The starting design was a 70-residue helical minibinder, modelled with its second and fourth helices lying against a bacteriocin immunity protein from Lacticaseibacillus.

Target sequence: MDISKKLSEQQQSVSDLIHELYNCLAQADDPKTKDIRESLMRAYQHIGQRDPVVVANKLANYLHFTGYNEKIKFTESELELITQISQIGQHAGLNGSYRAWYGDKSQF

Starting binder sequence: MSEEEIKKIADEIAKSVEEDYLFFALEFIDEVEEMSEKERKKVLEIFKKEGRSEEVIKFFEKFLRDLFGQ

Predicted complex (target, then binder):
């Protein structure tokens, strides 16, 4: 079944940021970012079926926590992308409860 | 997947890498996930036969590692 051929504008914006961040991390190929790269692939794959602001919020929380825990030094370009994702996630406000589990790529 | 479909996907991946120094292969996740291991190896063979750059080959190997958790 062809449920959707087309991303919303906000889904597309989040999708583009995910893609750019993945490309940066994949080029560096640092083992410390392996879990992040896998999570980005899943978020990209599923964005058309998800609320893009919720995805951005969960992803930003995951990226900040994982970066801190694994002591990852993101480049300036990578930090700018992460900041843009975080800003999208913060603009939704909180509509009920939602959670991000650290290390759980299936949440995306 | 037919050999024609595999070659079409391989050519599209290589073109994406070659035309844009920021590699944008994530749109092929579904297609590659549906390939068998033999079909994914055939993509690499096509890259080599067509003389694609080492960047194309290395990207696809990284992409497979990230996609399949190796």
């Amino acid at each position: 079944m062809d449920i959707s051929k087309k991303l919303s504008e906000q889904q597309q914006s989040v999708s583009d940021l995910i893609h750019e961040l993945y490309n940066c991390l994949a080029q560096a190929d640092d083992p410390k970012t392996k879990d992040i790269r896998e999570s980005l692939m899943r978020a990209y794959q599923h964005i058309g079926q998800r609320d893009p602001v919720v995805v951005a919020n969960k992803l930003a929380n995951y990226l900040h926590f994982t970066g801190y825990n694994e002591k990852i030094k993101f480049t300036e370009s990578e930090l700018e992308l992460i900041t843009q994702i975080s800003q999208i996630g913060q603009h939704a406000g909180l509509n009920g409860s939602y959670r991000a589990w650290y290390g759980d790529k299936s949440q995306f | 997947m037919s050999e024609e479909e595999i070659k079409k996907i391989a050519d599209e991946i290589a073109k994406s890498v070659e035309e844009d120094y920021l590699f944008f292969a994530l749109e092929f996740i579904d297609e590659v996930e549906e390939m068998s291991e033999k079909e994914r190896k055939k993509v690499l063979e096509i890259f080599k036969k067509e003389g694609r750059s080492e960047e194309v080959i290395k990207f696809f190997e990284k992409f497979l590692r990230d996609l399949f958790g190796q």

On binder helix 2, Leu26 rested against target His19, Tyr22, Met41 and Tyr44, and Ile29 against target Met41 and Gln45. Helix 4 added nonpolar contacts with Met41, and salt bridges joined binder Glu33, Arg65 and Asp66 to target Arg42, Asp29 and Arg37, respectively. All structures, and all gains and losses in binding, were computed rather than measured. Each variant was made from the reference, the best design up to that point, and its substitutions were kept only if it outranked that reference.

E33Q altered a helix 2 glutamate that paired with target Arg42 and hydrogen-bonded to Gln45. The model predicted impaired binding, and the variant could not be placed reliably. Glutamine retains the shape but not the charge, which suggested that the attraction to Arg42 mattered in this pose.

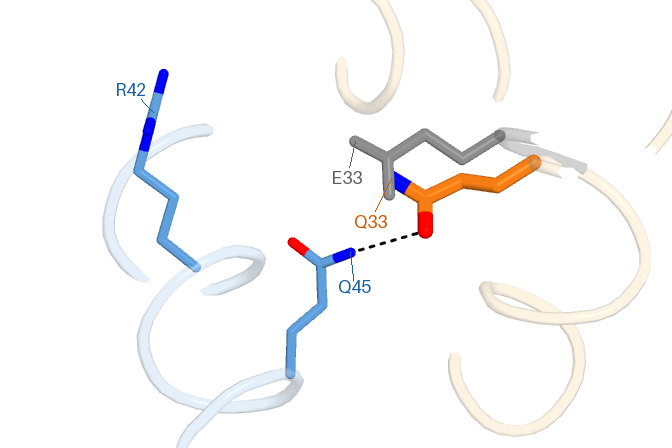
E33Q beside target Arg42 and Gln45, with the old side chain in gray, the new one in orange and target residues in blue. In every panel, a dashed line is a polar contact in that particular model; the description keeps to bonds found in a majority of the models.

D66R replaced a helix 4 aspartate that formed a salt bridge with target Arg37, hydrogen-bonded to Tyr22 and touched Met41. Relative to the reference, the computed interaction was far weaker. No dependable pose emerged, plausibly because a longer, positive side chain now faced Arg37.

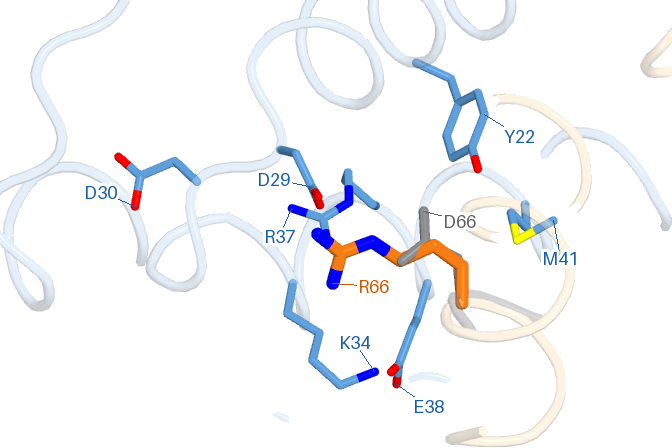
D66R overlaid on the earlier pose, near target Tyr22, Lys34, Arg37 and Met41.

E27Q neutralized a helix 2 glutamate that only grazed target His19 and Tyr44. By prediction, it left the binder attached much less tightly, with no well-defined placement. Such marginal contacts did not explain so large a loss.

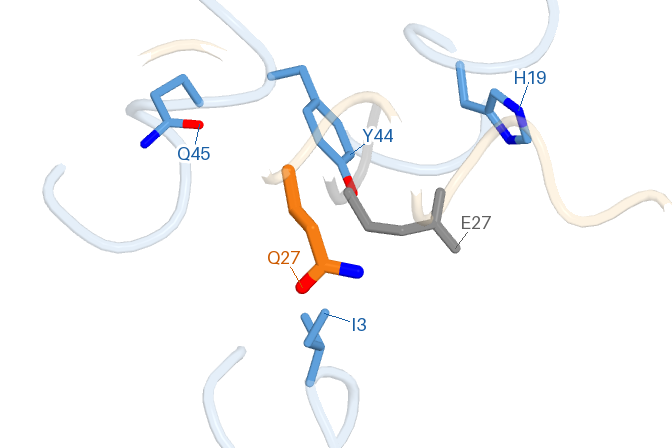
E27Q with target Ile3, His19, Tyr44 and Gln45.

F59Q/K62M changed two helix 4 residues: Phe59, which had no persistent target contact, and Lys62, which lay against target Asp29. The model expected improved binding, and this variant became the reference. Met62 touched target Ala26 as well as Asp29, Gln59 made no lasting contact, and binder Leu26 lost its backbone hydrogen bond to target His19. Methionine may have suited the small nonpolar surface of Ala26, although neither substitution was tested alone.

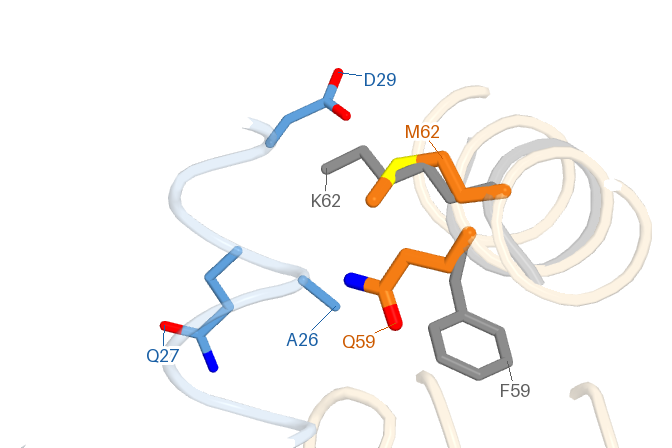
F59Q/K62M with target Ala26, Gln27 and Asp29.

L26V shortened the helix 2 leucine seated among target His19, Tyr22, Met41 and Tyr44. The calculation indicated severely impaired binding and gave no trustworthy pose. Valine probably reached this largely hydrophobic patch less well, and its branching near the backbone is also less suited to a helix.

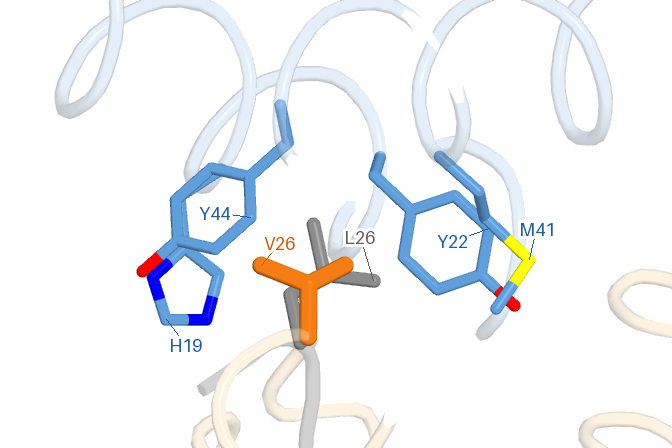
L26V with target His19, Tyr22, Met41 and Tyr44.

L67E replaced a helix 4 leucine that touched target Met41 and hydrogen-bonded through its backbone to Arg42. The predicted interaction was far stronger, making F59Q/K62M/L67E the reference. The binder shifted, and its Asp20 gained contact with target His19 and hydrogen bonds to His19 and Asn23. Binder Leu26 drew away from target His19 and Tyr22, and binder Ile29 from Met41. Glu67 itself sat near the like-charged target Glu38, so the benefit seemed to come from the rearranged interface rather than from a contact made by the glutamate.

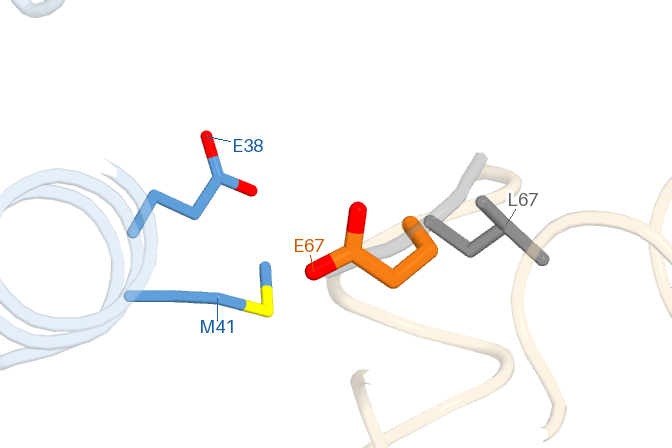
L67E near target Glu38 and Met41, with the old binder overlaid on the new pose.

Y21L/F23Y altered two aromatic residues of helix 2. In the shifted pose, Tyr21 lay across target Asn23, Ala26 and Gln27, and Phe23 against target His19 and Tyr44. The pair was predicted to leave the binder less tightly bound. Leu21 retained Ala26 and Gln27 but lost Asn23, while Tyr23 kept both neighbors and added a hydrogen bond to Tyr44. Reduced coverage at position 21 may have outweighed that bond, but the effects could not be separated.

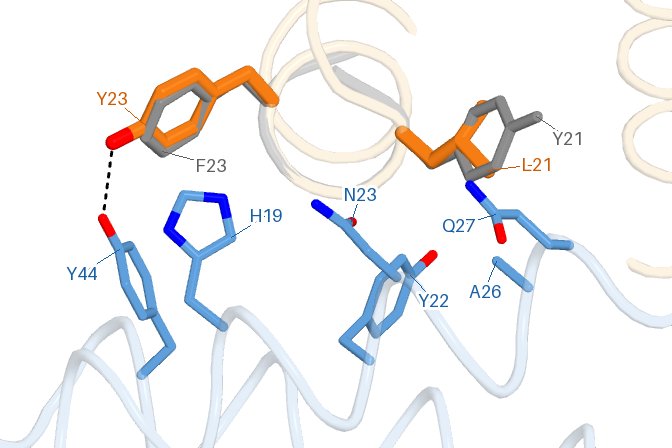
Y21L/F23Y with target His19, Asn23, Ala26, Gln27 and Tyr44.

L22D/A25G also fell in helix 2. Leu22 nestled among target His19, Tyr22, Met41 and Tyr44, its backbone hydrogen-bonded to Asn23, whereas Ala25 merely brushed Tyr22 and Met41. Given these substitutions, the model expected greatly diminished binding and found no settled pose. Burying a charge in that patch would probably be costly, and glycine may also have loosened the helix.

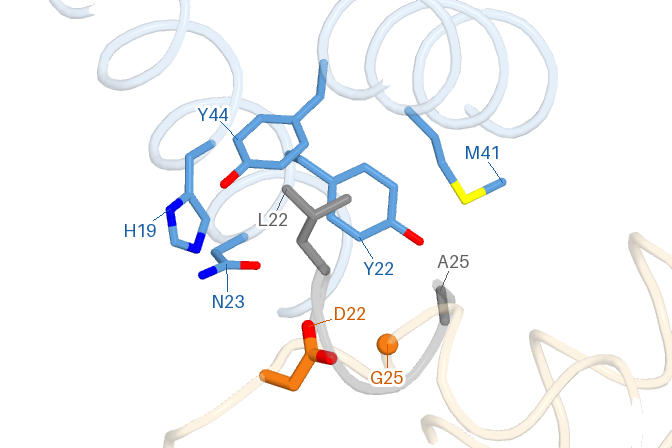
L22D/A25G overlaid on the earlier pose, with target His19, Tyr22, Asn23, Met41 and Tyr44.

F23N/M62K exchanged the ring facing target His19 and Tyr44, and the methionine touching target Ala26, Asp29 and Arg37. Modelled binding was strongly impaired. The new asparagine scarcely reached His19, and Lys62 hydrogen-bonded to the backbone of target Ala26 and Ala28. Binder Asp66 gained a backbone hydrogen bond to target Lys34, while binder Arg65 lost its salt bridge with Asp29 and moved away from Arg37. The added polar contacts apparently did not repay the lost packing and ion pair.

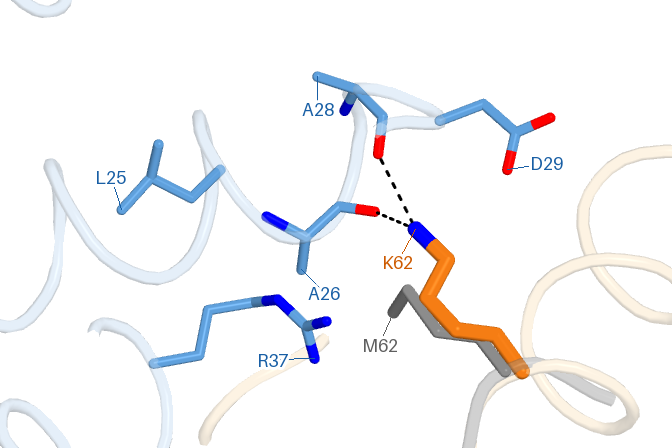
M62K with target Leu25, Ala26, Ala28, Asp29 and Arg37.

Y21W enlarged the binder ring lying over target Asn23, Ala26 and Gln27. Compared with the reference, the computed interaction was much weaker, and the placement became uncertain. Aromatic character alone appeared insufficient: the indole may have been too bulky, or the tyrosine hydroxyl may have mattered.

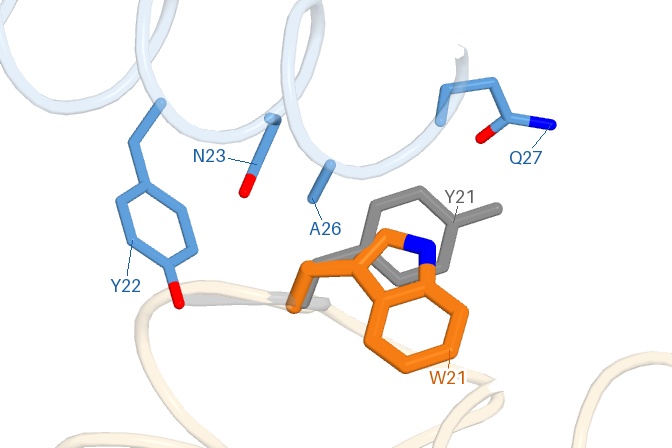
Y21W with target Tyr22, Asn23, Ala26 and Gln27.

F23N/R65P replaced the ring beside target His19 and Tyr44, together with the helix 4 arginine that paired with target Asp29 near Arg37. The variant was predicted to bind far less tightly, and its contacts could not be assigned. Lost aromatic packing, a missing salt bridge and distortion of the helix by proline could each have contributed.

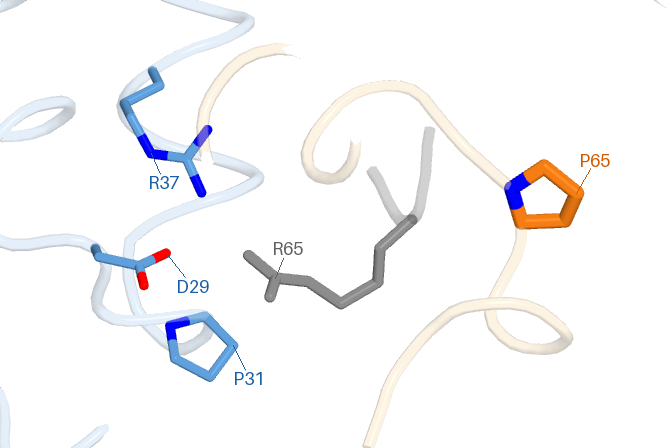
R65P overlaid on the earlier pose, with target Asp29, Pro31 and Arg37.

Y21H/Q59L changed the tyrosine covering target Asn23, Ala26 and Gln27, and the glutamine that, in the reference, hydrogen-bonded to the Ala26 backbone. The model expected sharply diminished binding and offered no reliable arrangement. Histidine presents a smaller ring and a leucine side chain cannot hydrogen-bond, so either substitution may have loosened the hold around Ala26.

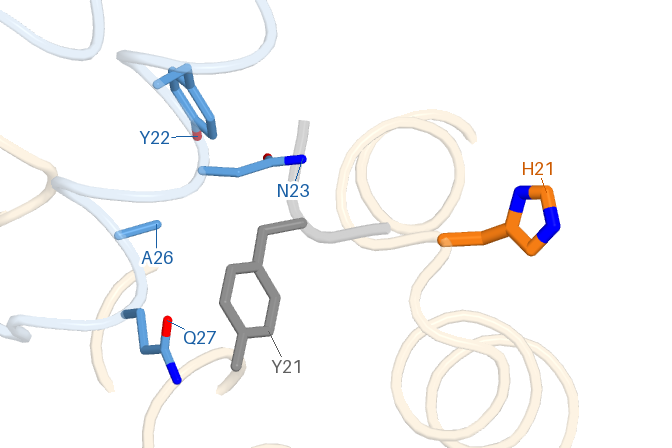
Y21H overlaid on the earlier pose, with target Tyr22, Asn23, Ala26 and Gln27.

L22V/M62W shortened the leucine among target His19, Tyr22, Met41 and Tyr44, and enlarged the methionine against target Ala26, Asp29 and Arg37. The prediction was for heavily impaired binding, with the pose unresolved. Both replacements were hydrophobic, which pointed to a mismatch of size or shape at one or both sites.

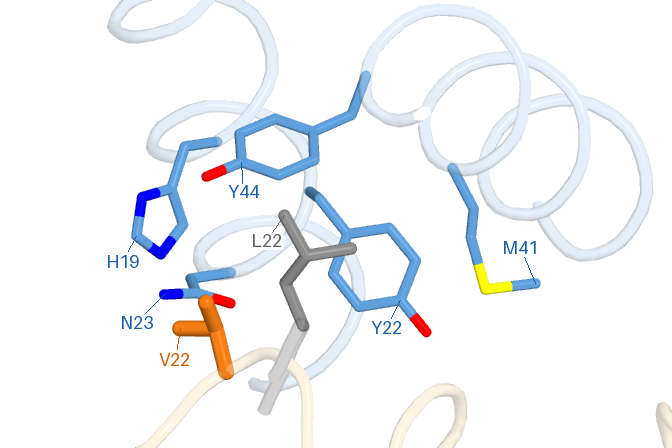
L22V overlaid on the earlier pose, with target His19, Tyr22, Met41 and Tyr44.

L26N/D66Y replaced the leucine now resting on target Met41, Tyr44 and Gln45, and the aspartate that touched target Lys34 and paired with Arg37. The modelled interaction was far weaker than that of the reference, and no convincing complex formed. Likely causes were a polar amide on a largely nonpolar surface and the loss of an acid beside two basic residues.

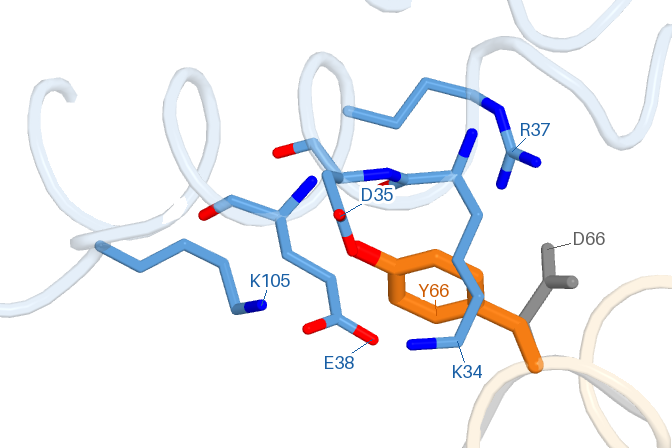
D66Y overlaid on the earlier pose, with target Lys34, Asp35, Arg37 and Glu38.

L22Y/D66R altered the leucine in the target's Tyr22 and Met41 patch and the aspartate next to target Lys34 and Arg37. As computed, the binder held much less tightly and had no clear position. Tyrosine may have crowded the patch, but D66R had already been unfavorable alone in the starting design, and charge repulsion might have sufficed.

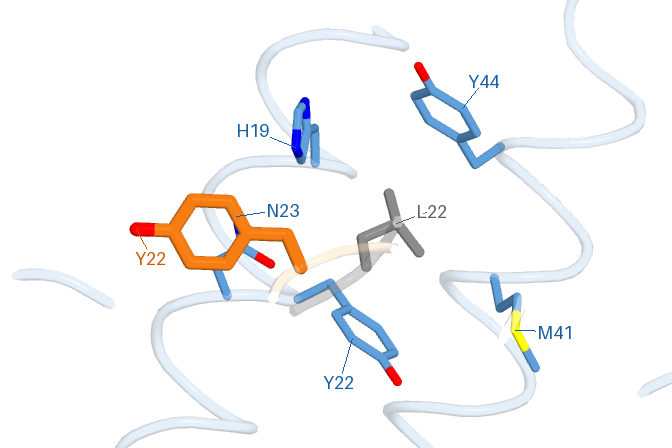
L22Y overlaid on the earlier pose, with target His19, Tyr22, Met41 and Tyr44.

Q59M exchanged the helix 4 amide that hydrogen-bonded to the backbone of target Ala26 for a nonpolar side chain of similar length. The model expected greatly diminished binding. Met59 still touched Ala26 but made no hydrogen bond, suggesting that this pose depended on the polar interaction more than on simple contact.

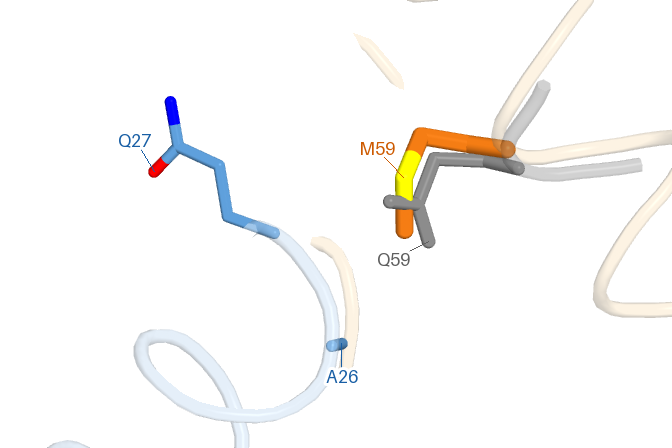
Q59M with target Ala26 and Gln27.

Y21G removed the binder side chain spanning target Asn23, Ala26 and Gln27. Calculated binding was severely impaired, and the binder could not be located with confidence. Glycine presumably left that surface uncovered and may have made the start of helix 2 more flexible.

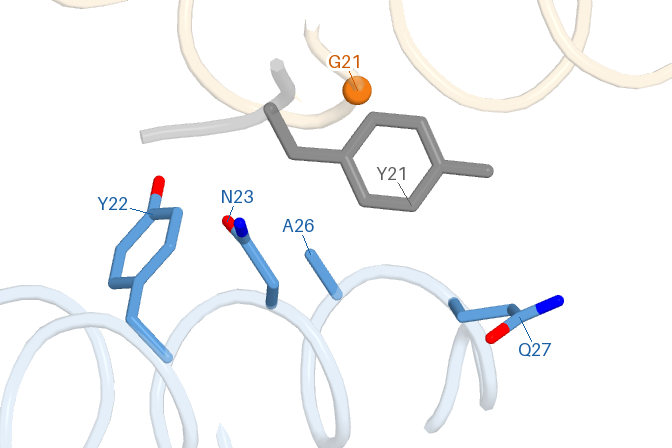
Y21G overlaid on the earlier pose, with target Tyr22, Asn23, Ala26 and Gln27.

D20E/L26K lengthened the loop aspartate hydrogen-bonded to target His19 and Asn23, and replaced the leucine against target Met41, Tyr44 and Gln45. Relative to the reference, the predicted interaction was far weaker, with no credible pose. The longer acid may have misaligned the hydrogen bonds, or lysine may have been poorly tolerated beside Met41 and Tyr44.

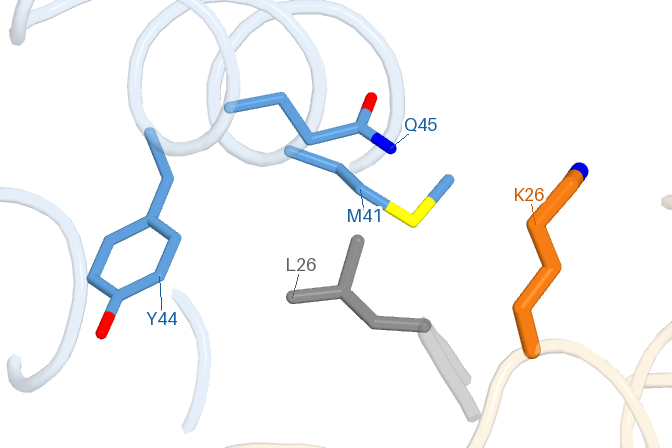
L26K overlaid on the earlier pose, with target Met41, Tyr44 and Gln45.

The best design overall was F59Q/K62M/L67E, which had a confidently modelled interface and was predicted to bind far better than the start.

Final binder sequence: MSEEEIKKIADEIAKSVEEDYLFFALEFIDEVEEMSEKERKKVLEIFKKEGRSEEVIKQFEMFLRDEFGQ

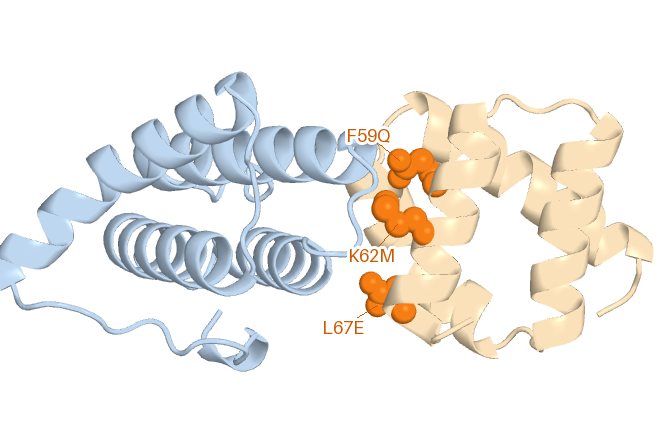
The final complex, with the target in pale blue, the binder in pale orange and the side chains that differ from the start as orange spheres.

The predictions favored a binder that covered the target's His19, Tyr22, Met41 and Tyr44 patch with leucines at positions 22 and 26 and an aromatic ring at 23. Alongside these, they favored Asp20 for hydrogen bonds to target His19 and Asn23, and Tyr21 over target Asn23, Ala26 and Gln27. On helix 4, the preferred set was Gln59 and Met62 around target Ala26, with Arg65 and Asp66 complementing target Asp29 and Arg37. Glutamate outranked leucine at 67, apparently through the change of pose. Support for the choices at 20, 22, 23, 62 and 65 came only from contacts and combined substitutions. The predictions argued against shorter or polar replacements for the central leucines, resizing Tyr21, a nonpolar residue at 59 and loss of the acid at 66, and, at least in the starting pose, against neutralizing binder Glu27 or Glu33.